The target is a TRM5/TYW2-like methyltransferase domain-containing protein from a Paceibacterota bacterium.

Target sequence: MLIKVKNSGNYYVSNFMDIWTLKETLIDQQYEMFNKVKKGDLVIDVGAAIGDFSISVSKRAKKVIAYECDKERLSLMEKNIKLHRAKNIVIKDKKALSLNQILQQAEQVDFLKVDCEGCEYQIFKNASKKTLNKIQYLAMEAHLFNPQMQANFSALTENLKKNNLQVKIVNNQVHDYICYVFAERNKQLSGF

Its binding site has three parts: an N-terminal stretch, M1 to K6, available for strand pairing; a helical surface with hydrophobic F16, I19, W20 and L22 beside charged K23, E24 and D28; and a mostly looped segment from N171 to H175.

The starting design was a 90-residue minibinder: MKKLVVPTRNQRGELSVIVYEELPDGRLRVTLEGVDEDDPEDVAELERELEDVPASRRLSVVFTDPEQRAEVVASVDAYLAGVERFAVAD

Structure prediction before any mutation:
């Protein structure tokens, strides 16, 4: 399926749920609610799916690193990258299991997106203080399907706060087992 | 020409619309757009889109009820039955 998103271009999707994903990412700008990708940013997209976020922000970013391990999603993402002629997206066709590894080669990540349907807790579990200090902004879809995930969510958000990130939590209005975590590094004057 | 219009609201209460339209050549046009309710032109355009559509093909979607979600999906699937390819259109 090829979907027109007014003012954002066309996207290949596999099902009607991808249409809702495009709306949330491109129209609602859900991941950029509190901070937008800026010119020159390093962006890391964990759970890049069909590439909608990565492609959208690639127009402003210096570089986008997109992690996706599902072969069907990867195939669509490659088609969408080609369709949009995006040249600054690097695909990592593997499951992201460690934030330390994801950020190993970077001095800092300006915008980190995480949406990997429960892998967020594993990714952050062993993240070092050095690694967490590289994050300038995090936008994460957190999954709360069971009591263990709920406990892990509390531990994750407290660890972000301990590492000088200001955390905002926004509940998903459709699914009570999903919320969004936004975390921003600052205390410096910005916007000058 | 068959048309399905799906207005929806995000978590901030912001309105958007998904329009499914069968073209004269049998292709399907799918359009996503935001609606600025403070812009009278956006509201007037949405109202015009809805006026051409029977009430049975006007869906309002809030995904807090699995039964309503299933009804929307079934309605979209029934509308799209027999469509062979998607089209990109203005």
């Amino acid at each position: 399926m090829l979907i027109k998103v007014k003012n954002s271009g066309n996207y290949y999707v596999s099902n009607f749920m991808d249409i809702w994903t495009l709306k949330e990412t491109l129209i609602d700008q859900q991941y950029e609610m509190f901070n937008k990708v800026k010119k020159g940013d390093l962006v890391i997209d964990v759970g890049a799916a069909i590439g909608d976020f990565s492609i959208s922000v690639s127009k402003r970013a210096k570089k986008v690193i997109a992690y996706e391990c599902d072969k069907e999603r990867l195939s669509l993402m490659e088609k969408n990258i080609k369709l949009h002629r995006a040249k600054n997206i690097v695909i990592k066709d593997k499951k992201a299991l460690s934030l330390n590894q994801i950020l190993q080669q970077a001095e800092q990540v300006d915008f980190l997106k995480v949406d990997c349907e429960g892998c967020e807790y594993q990714i952050f579990k062993n993240a070092s203080k050095k690694t967490l200090n590289k994050i300038q902004y995090l936008a994460m879809e957190a999954h709360l399907f069971n009591p263990q995930m709920q406990a892990n969510f509390s531990a994750l958000t407290e660890n972000l706060k301990k590492n000088n990130l200001q955390v905002k939590i926004v509940n998903n209005q459709v699914h009570d087992y999903i919320c969004y975590v936004f975390a921003e590094r600052n205390k410096q004057l910005s916007g000058f | 020409m068959k048309k399905l219009v799906v207005p929806t609201r995000n978590q901030r209460g912001e309105l958007s619309v998904i329009v499914y339209e069968e073209l004269p050549d049998g292709r399907l046009r799918v359009t996503l757009e935001g609606v600025d309710e403070d812009d009278p032109e956006d509201v007037a355009e949405l109202e015009r889109e809805l006026e051409d559509v029977p009430a049975s093909r006007r869906l309002s979607v809030v995904f807090t009820d699995p039964e309503q979600r299933a009804e929307v999906v079934a309605s979209v699937d029934a509308y799209l039955a027999g469509v062979e390819r998607f089209a990109v259109a203005d």

All structures and outcomes here were computed, and remain predictions untested by experiment. Each trial mutated the incumbent, meaning the best design so far, and was compared with it.

In trial 1, the S16Y and T64F variant was predicted to lose affinity. Binder S16, on strand 2, had grazed target K23 and I27, while loop residue T64 had brushed target Q173. The variant could not be placed reliably. Either ring may have been too bulky, but their effects could not be separated.

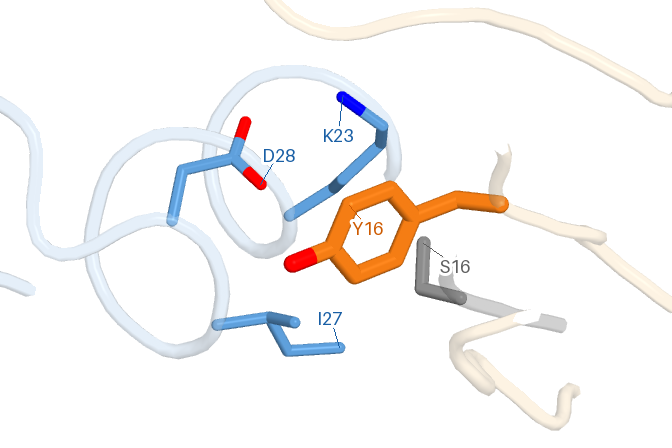
S16Y near target K23, I27 and D28, with the old side chain gray, the new one orange and target residues blue. The close-ups each come from a single predicted structure, whose polar contacts are dashed; some don't hold up in repeat predictions, and the text doesn't count them.

With G34P and F63Y in trial 2, modelled binding was weaker than the incumbent's. Binder G34 had lain just against target I27, and loop residue F63 against target W20 and V174. No dependable pose emerged. Proline may have distorted strand 3, or the tyrosine hydroxyl may have suited its hydrophobic neighbors poorly.

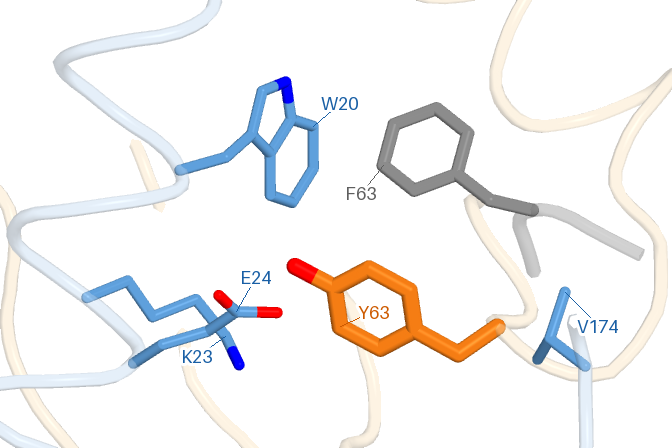
F63Y with target W20, K23, E24 and V174.

Taken on its own in trial 3, E33R appeared to favor predicted binding, and it was carried forward. This strand 3 position gave up its salt bridge to target K6 but still rested against it. Elsewhere, binder Q11 gained a hydrogen bond to the target N171 backbone, and binder L80 left target F16. These contacts did not clearly explain why losing a charge pair helped.

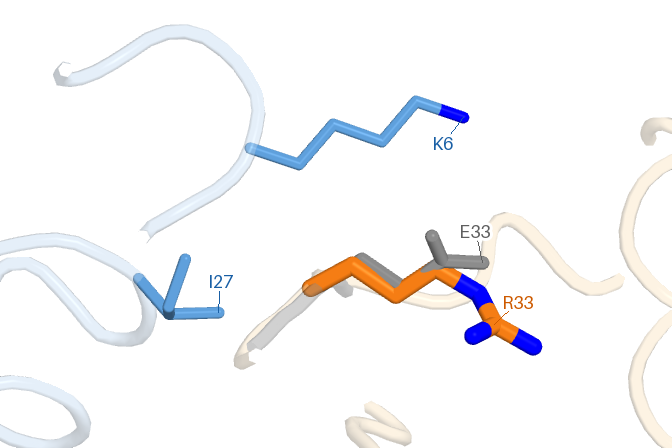
E33R with target K6 and I27.

In trial 4, the R9N and I18F variant lost computed affinity. On strand 2, F18 kept the isoleucine's contacts with target I19 and W20 and added K23. Binder position 9 traded a faint touch on target Q173 for one on K23, and binder F63 reached target Q173. The added packing left the loss unexplained.

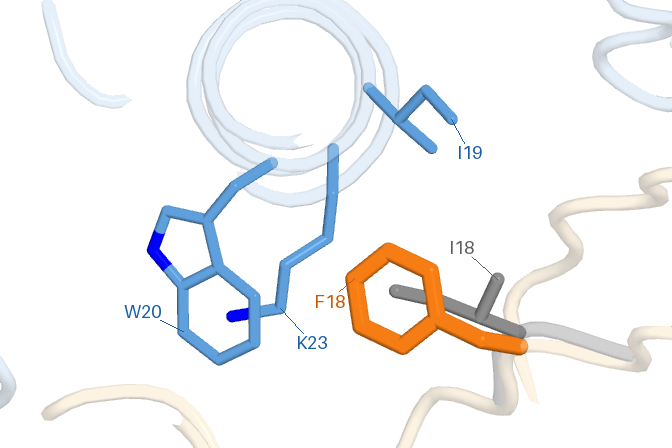
I18F with target I19, W20 and K23.

With N10S and S75Y in trial 5, binding was predicted to be weaker. The shorter serine in the binder's loop stayed against target D28 but lost the hydrogen bond to it, while position 75, on helix 2, lost contact with target F16. Either loss could have mattered.

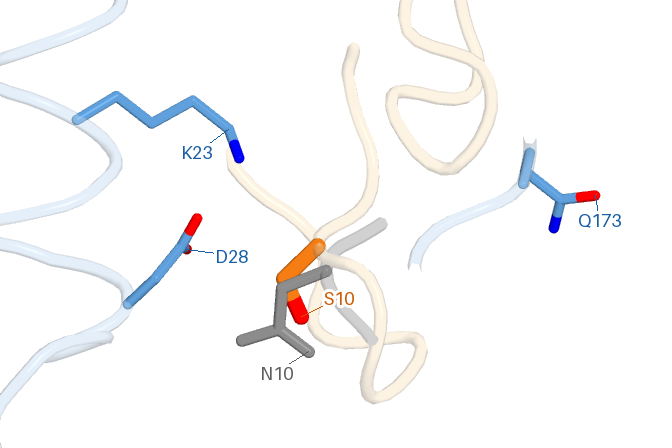
N10S with target K23, D28 and Q173.

Alone in trial 6, S16N appeared to strongly disfavor modelled binding. Serine had only skimmed target K23 and I27, yet the modestly larger asparagine left no reliable pose. This suggested that there was little spare room.

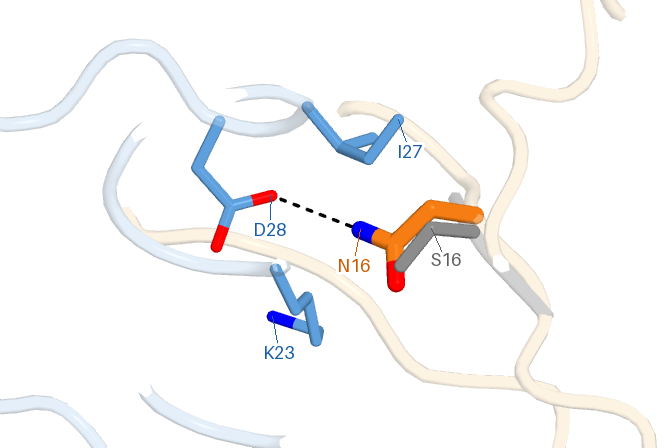
S16N with target K23, I27 and D28.

In trial 7, the R12Y and L32Q variant suffered a large predicted loss of affinity. Binder R12 had hydrogen-bonded to the target D28 backbone. L32, on strand 3, had paired its backbone with target K4 and K6 and nestled against V5, L22 and K23. The variant's placement was uncertain, plausibly because a polar amide is costly to bury, although R12Y may have contributed.

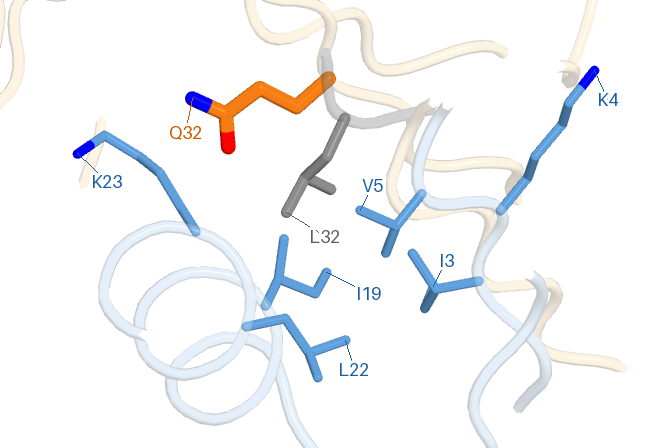
L32Q laid onto the earlier pose, with target I3, K4, V5, I19, L22 and K23.

With S16M in trial 8, computed binding was far weaker, and no convincing pose was found. Flexible, nonpolar methionine fared like polar asparagine, which pointed to size more than polarity as the difficulty beside target K23 and I27.

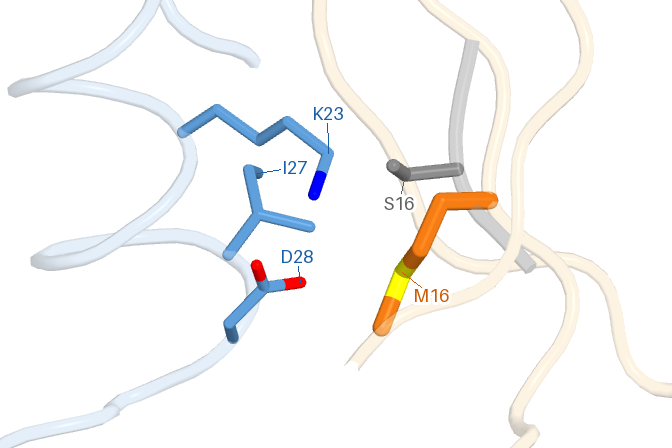
S16M with target K23, I27 and D28.

Together in trial 10's predecessor, trial 9, the incumbent's scaffold and the single mutation V30F appeared to disfavor predicted binding. This strand 3 position kept its backbone bond to target K4 and its packing against I3 and I19. Binder I18 and L80 gained contact with target F16, and binder P66 with target V174. The contacts did not explain the loss, though the ring may have fitted with strain.

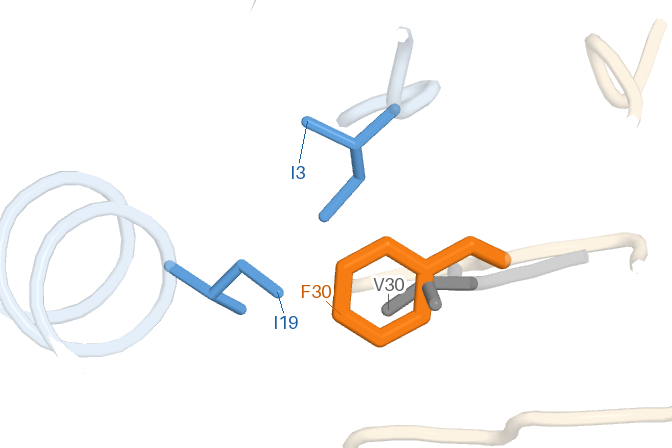
V30F with target I3 and I19.

In trial 10, the Q11R, S16Y and R85Q variant lost much of its predicted affinity and had no trustworthy pose. Binder Q11 had hydrogen-bonded to target N171 and Q173, whereas R85, in another loop, had no lasting contact. Enlarging binder position 16 was again a suspect, though not isolated here.

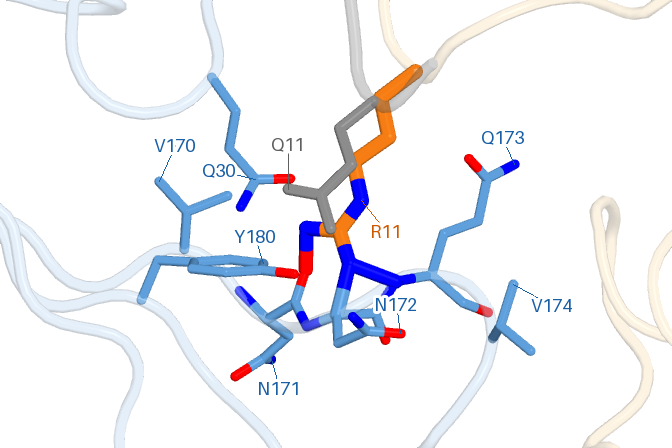
Q11R with target Q30, V170 to V174, and Y180.

With N10D and Q11E in trial 11, modelled binding was far weaker and the pose unresolved. Both loop amides had made hydrogen bonds, binder N10 directly to target D28. Carboxylates normally cannot donate such bonds, and two new negative charges might also have repelled that aspartate.

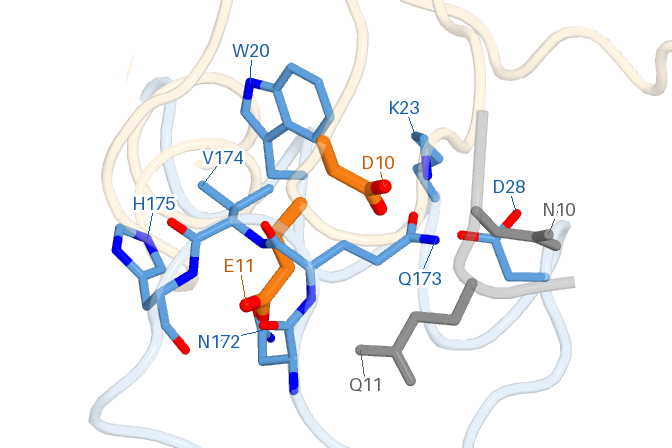
N10D and Q11E laid onto the earlier pose, with target W20, K23, D28 and N172 to H175.

Taken together in trial 12, T31W and L32D appeared to strongly disfavor computed binding. On strand 3, T31 had only brushed target K4, while L32 had lain against target V5 and L22. No reliable pose remained. Burying a charge was a likely cause, though the tryptophan could not be cleared.

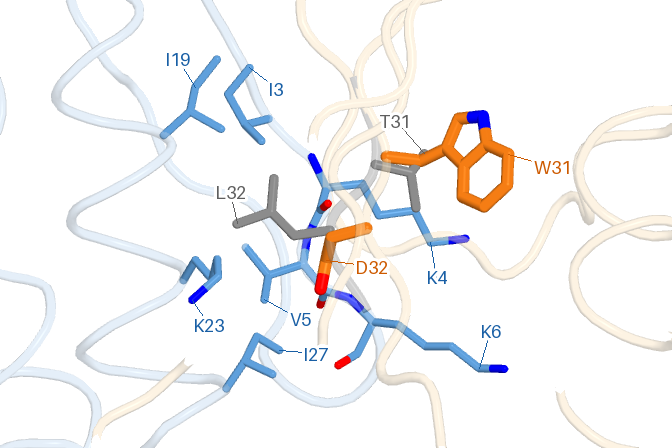
T31W and L32D laid onto the earlier pose, with target I3 to K6, I19, K23 and I27.

In trial 13, the L32S, E71D and S75N variant was predicted to lose affinity sharply and could not be placed with confidence. On helix 2, E71 had made no stable contact and S75 had touched target F16. Every polar replacement of binder L32 had now accompanied a large loss, suggesting that its hydrophobic bulk mattered, although none was tested alone.

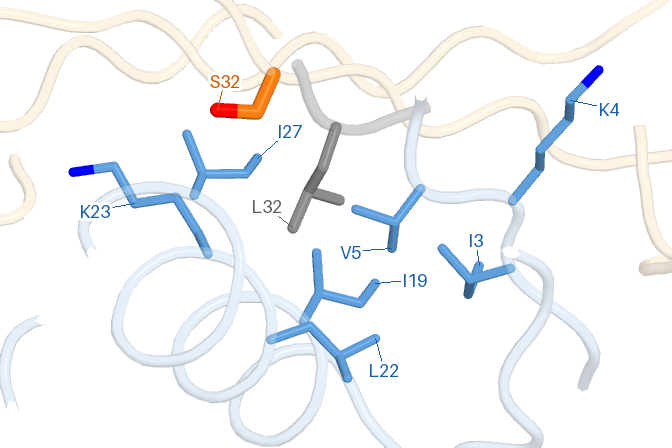
L32S with target I3 to V5, I19, L22, K23 and I27.

With T31R and S75A in trial 14, expected binding was weaker. Binder R31 grazed target K4 as threonine had, and binder A75 lost the serine's contact with target F16. That loss, or a positive charge near the lysine, might have been responsible.

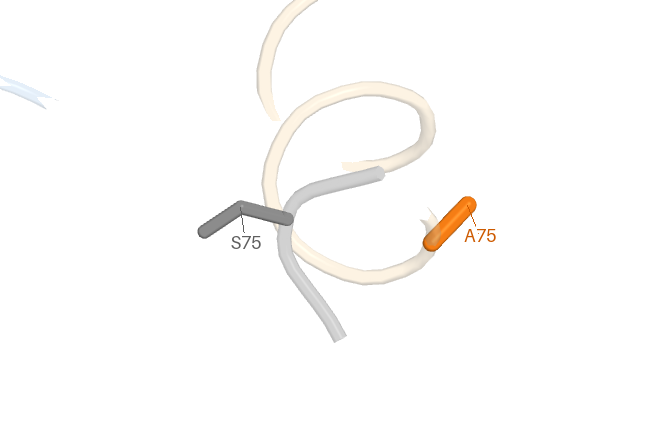
S75A with the old binder laid onto the new pose and no target residue close enough to draw.

As a group in trial 15, N10Q, R69L and L80A appeared to favor predicted binding, and all joined E33R in the incumbent. The pose shifted. The longer binder Q10 left target D28, hydrogen-bonded to E24 and lay against W20 and Q173. On helix 2, L69 reached target V174 where arginine had lacked a steady partner, while position 80 stayed out of contact. Binder R12 switched its hydrogen bonding from target D28 to N171 and Q173, and binder Q11 lost its bond to N171. Glutamine's reach and leucine's hydrophobicity could both have helped.

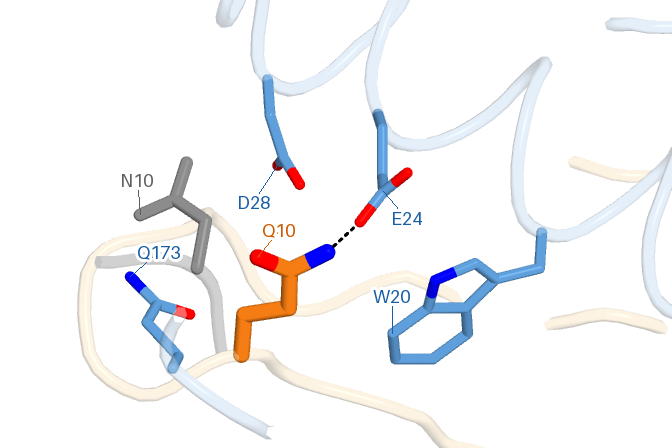
N10Q with target W20, E24, D28 and Q173.

In trial 16, the S16T, I18T and A89K variant showed a large drop in computed affinity, with no dependable pose. Binder S16 had pressed against target K23, binder I18 against target F16 and I19, and binder A89 against target K4. Crowding, lost hydrophobic surface and charge repulsion were the respective possible costs.

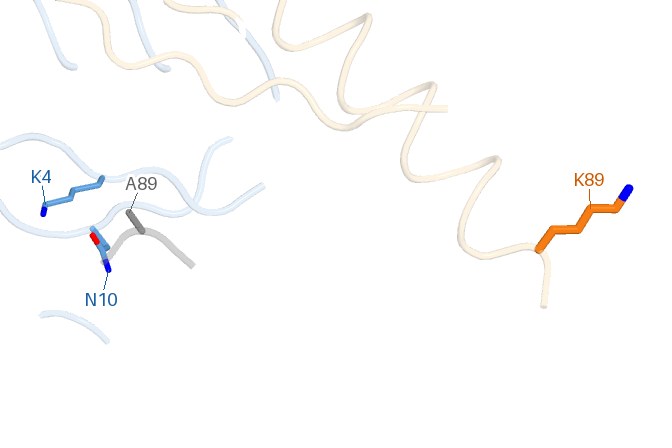
A89K laid onto the earlier pose, with target K4 and N10.

With Y79G in trial 17, predicted binding was weaker. Neither residue made a steady target contact, yet the pose shifted. Binder Q10 exchanged its bond to target E24 for one to the W20 backbone, and binder V6 left target F16, though binder Q11 gained contacts. Replacing a large side chain with glycine may have loosened helix 2 and acted indirectly.

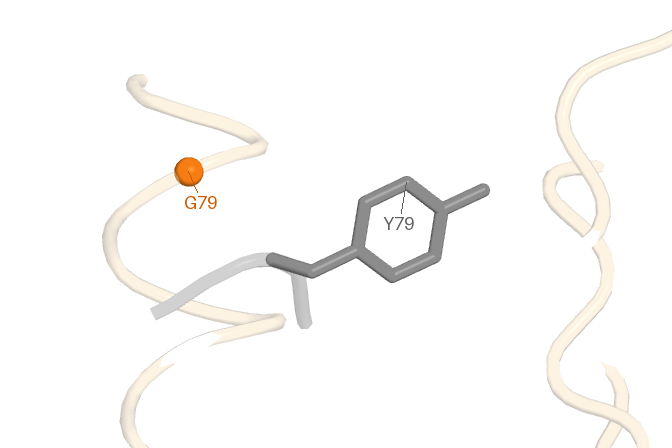
Y79G with the old binder laid onto the new pose and no target residue close enough to draw.

Combined in trial 18, P7L and S16G appeared to strongly favor modelled binding, and both were kept. Position 7, on strand 1, had no steady target contact before or after, and G16 merely grazed target K23 where serine had packed. Binder Q10 gained a bond to the target W20 backbone and took over contact with K23 from binder T8. Binder Q11 regained its bond to target N171 as binder R12 lost its own. Glycine may have made room, consistent with the losses whenever position 16 grew, but removing proline could also have regularized strand 1.

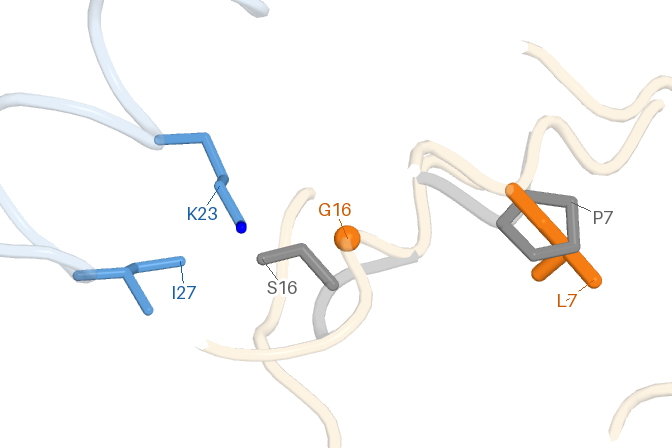
S16G and P7L with target K23 and I27.

The best design overall carried P7L, N10Q, S16G, E33R, R69L and L80A, and was predicted to bind far better than the start: MKKLVVLTRQQRGELGVIVYEELPDGRLRVTLRGVDEDDPEDVAELERELEDVPASRRLSVVFTDPEQLAEVVASVDAYAAGVERFAVAD

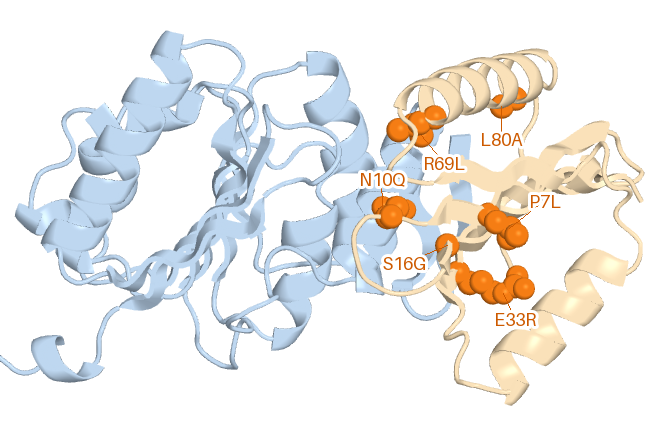
The final complex, with the target pale blue, the binder pale orange and side chains that differ from the start as orange spheres.

Against this target, the predictions favored a binder strand that paired with target K4 and K6, with compact valine at binder position 30, hydrophobic leucine at 32, and arginine over glutamate at 33. They favored largely nonpolar cover for target F16, I19 and W20, supplied by binder V6, T8, I18, V61, F63 and L69, and neutral amides at binder positions 10 and 11 to bond with target E24, N171 and Q173. Binder position 16 did best as glycine, at least alongside L7. The changes to avoid, with the caution that several were tested only in combination, were anything larger than serine at 16, polar residues at 32, acids at 10 and 11, phenylalanine at 30 and glycine at 79.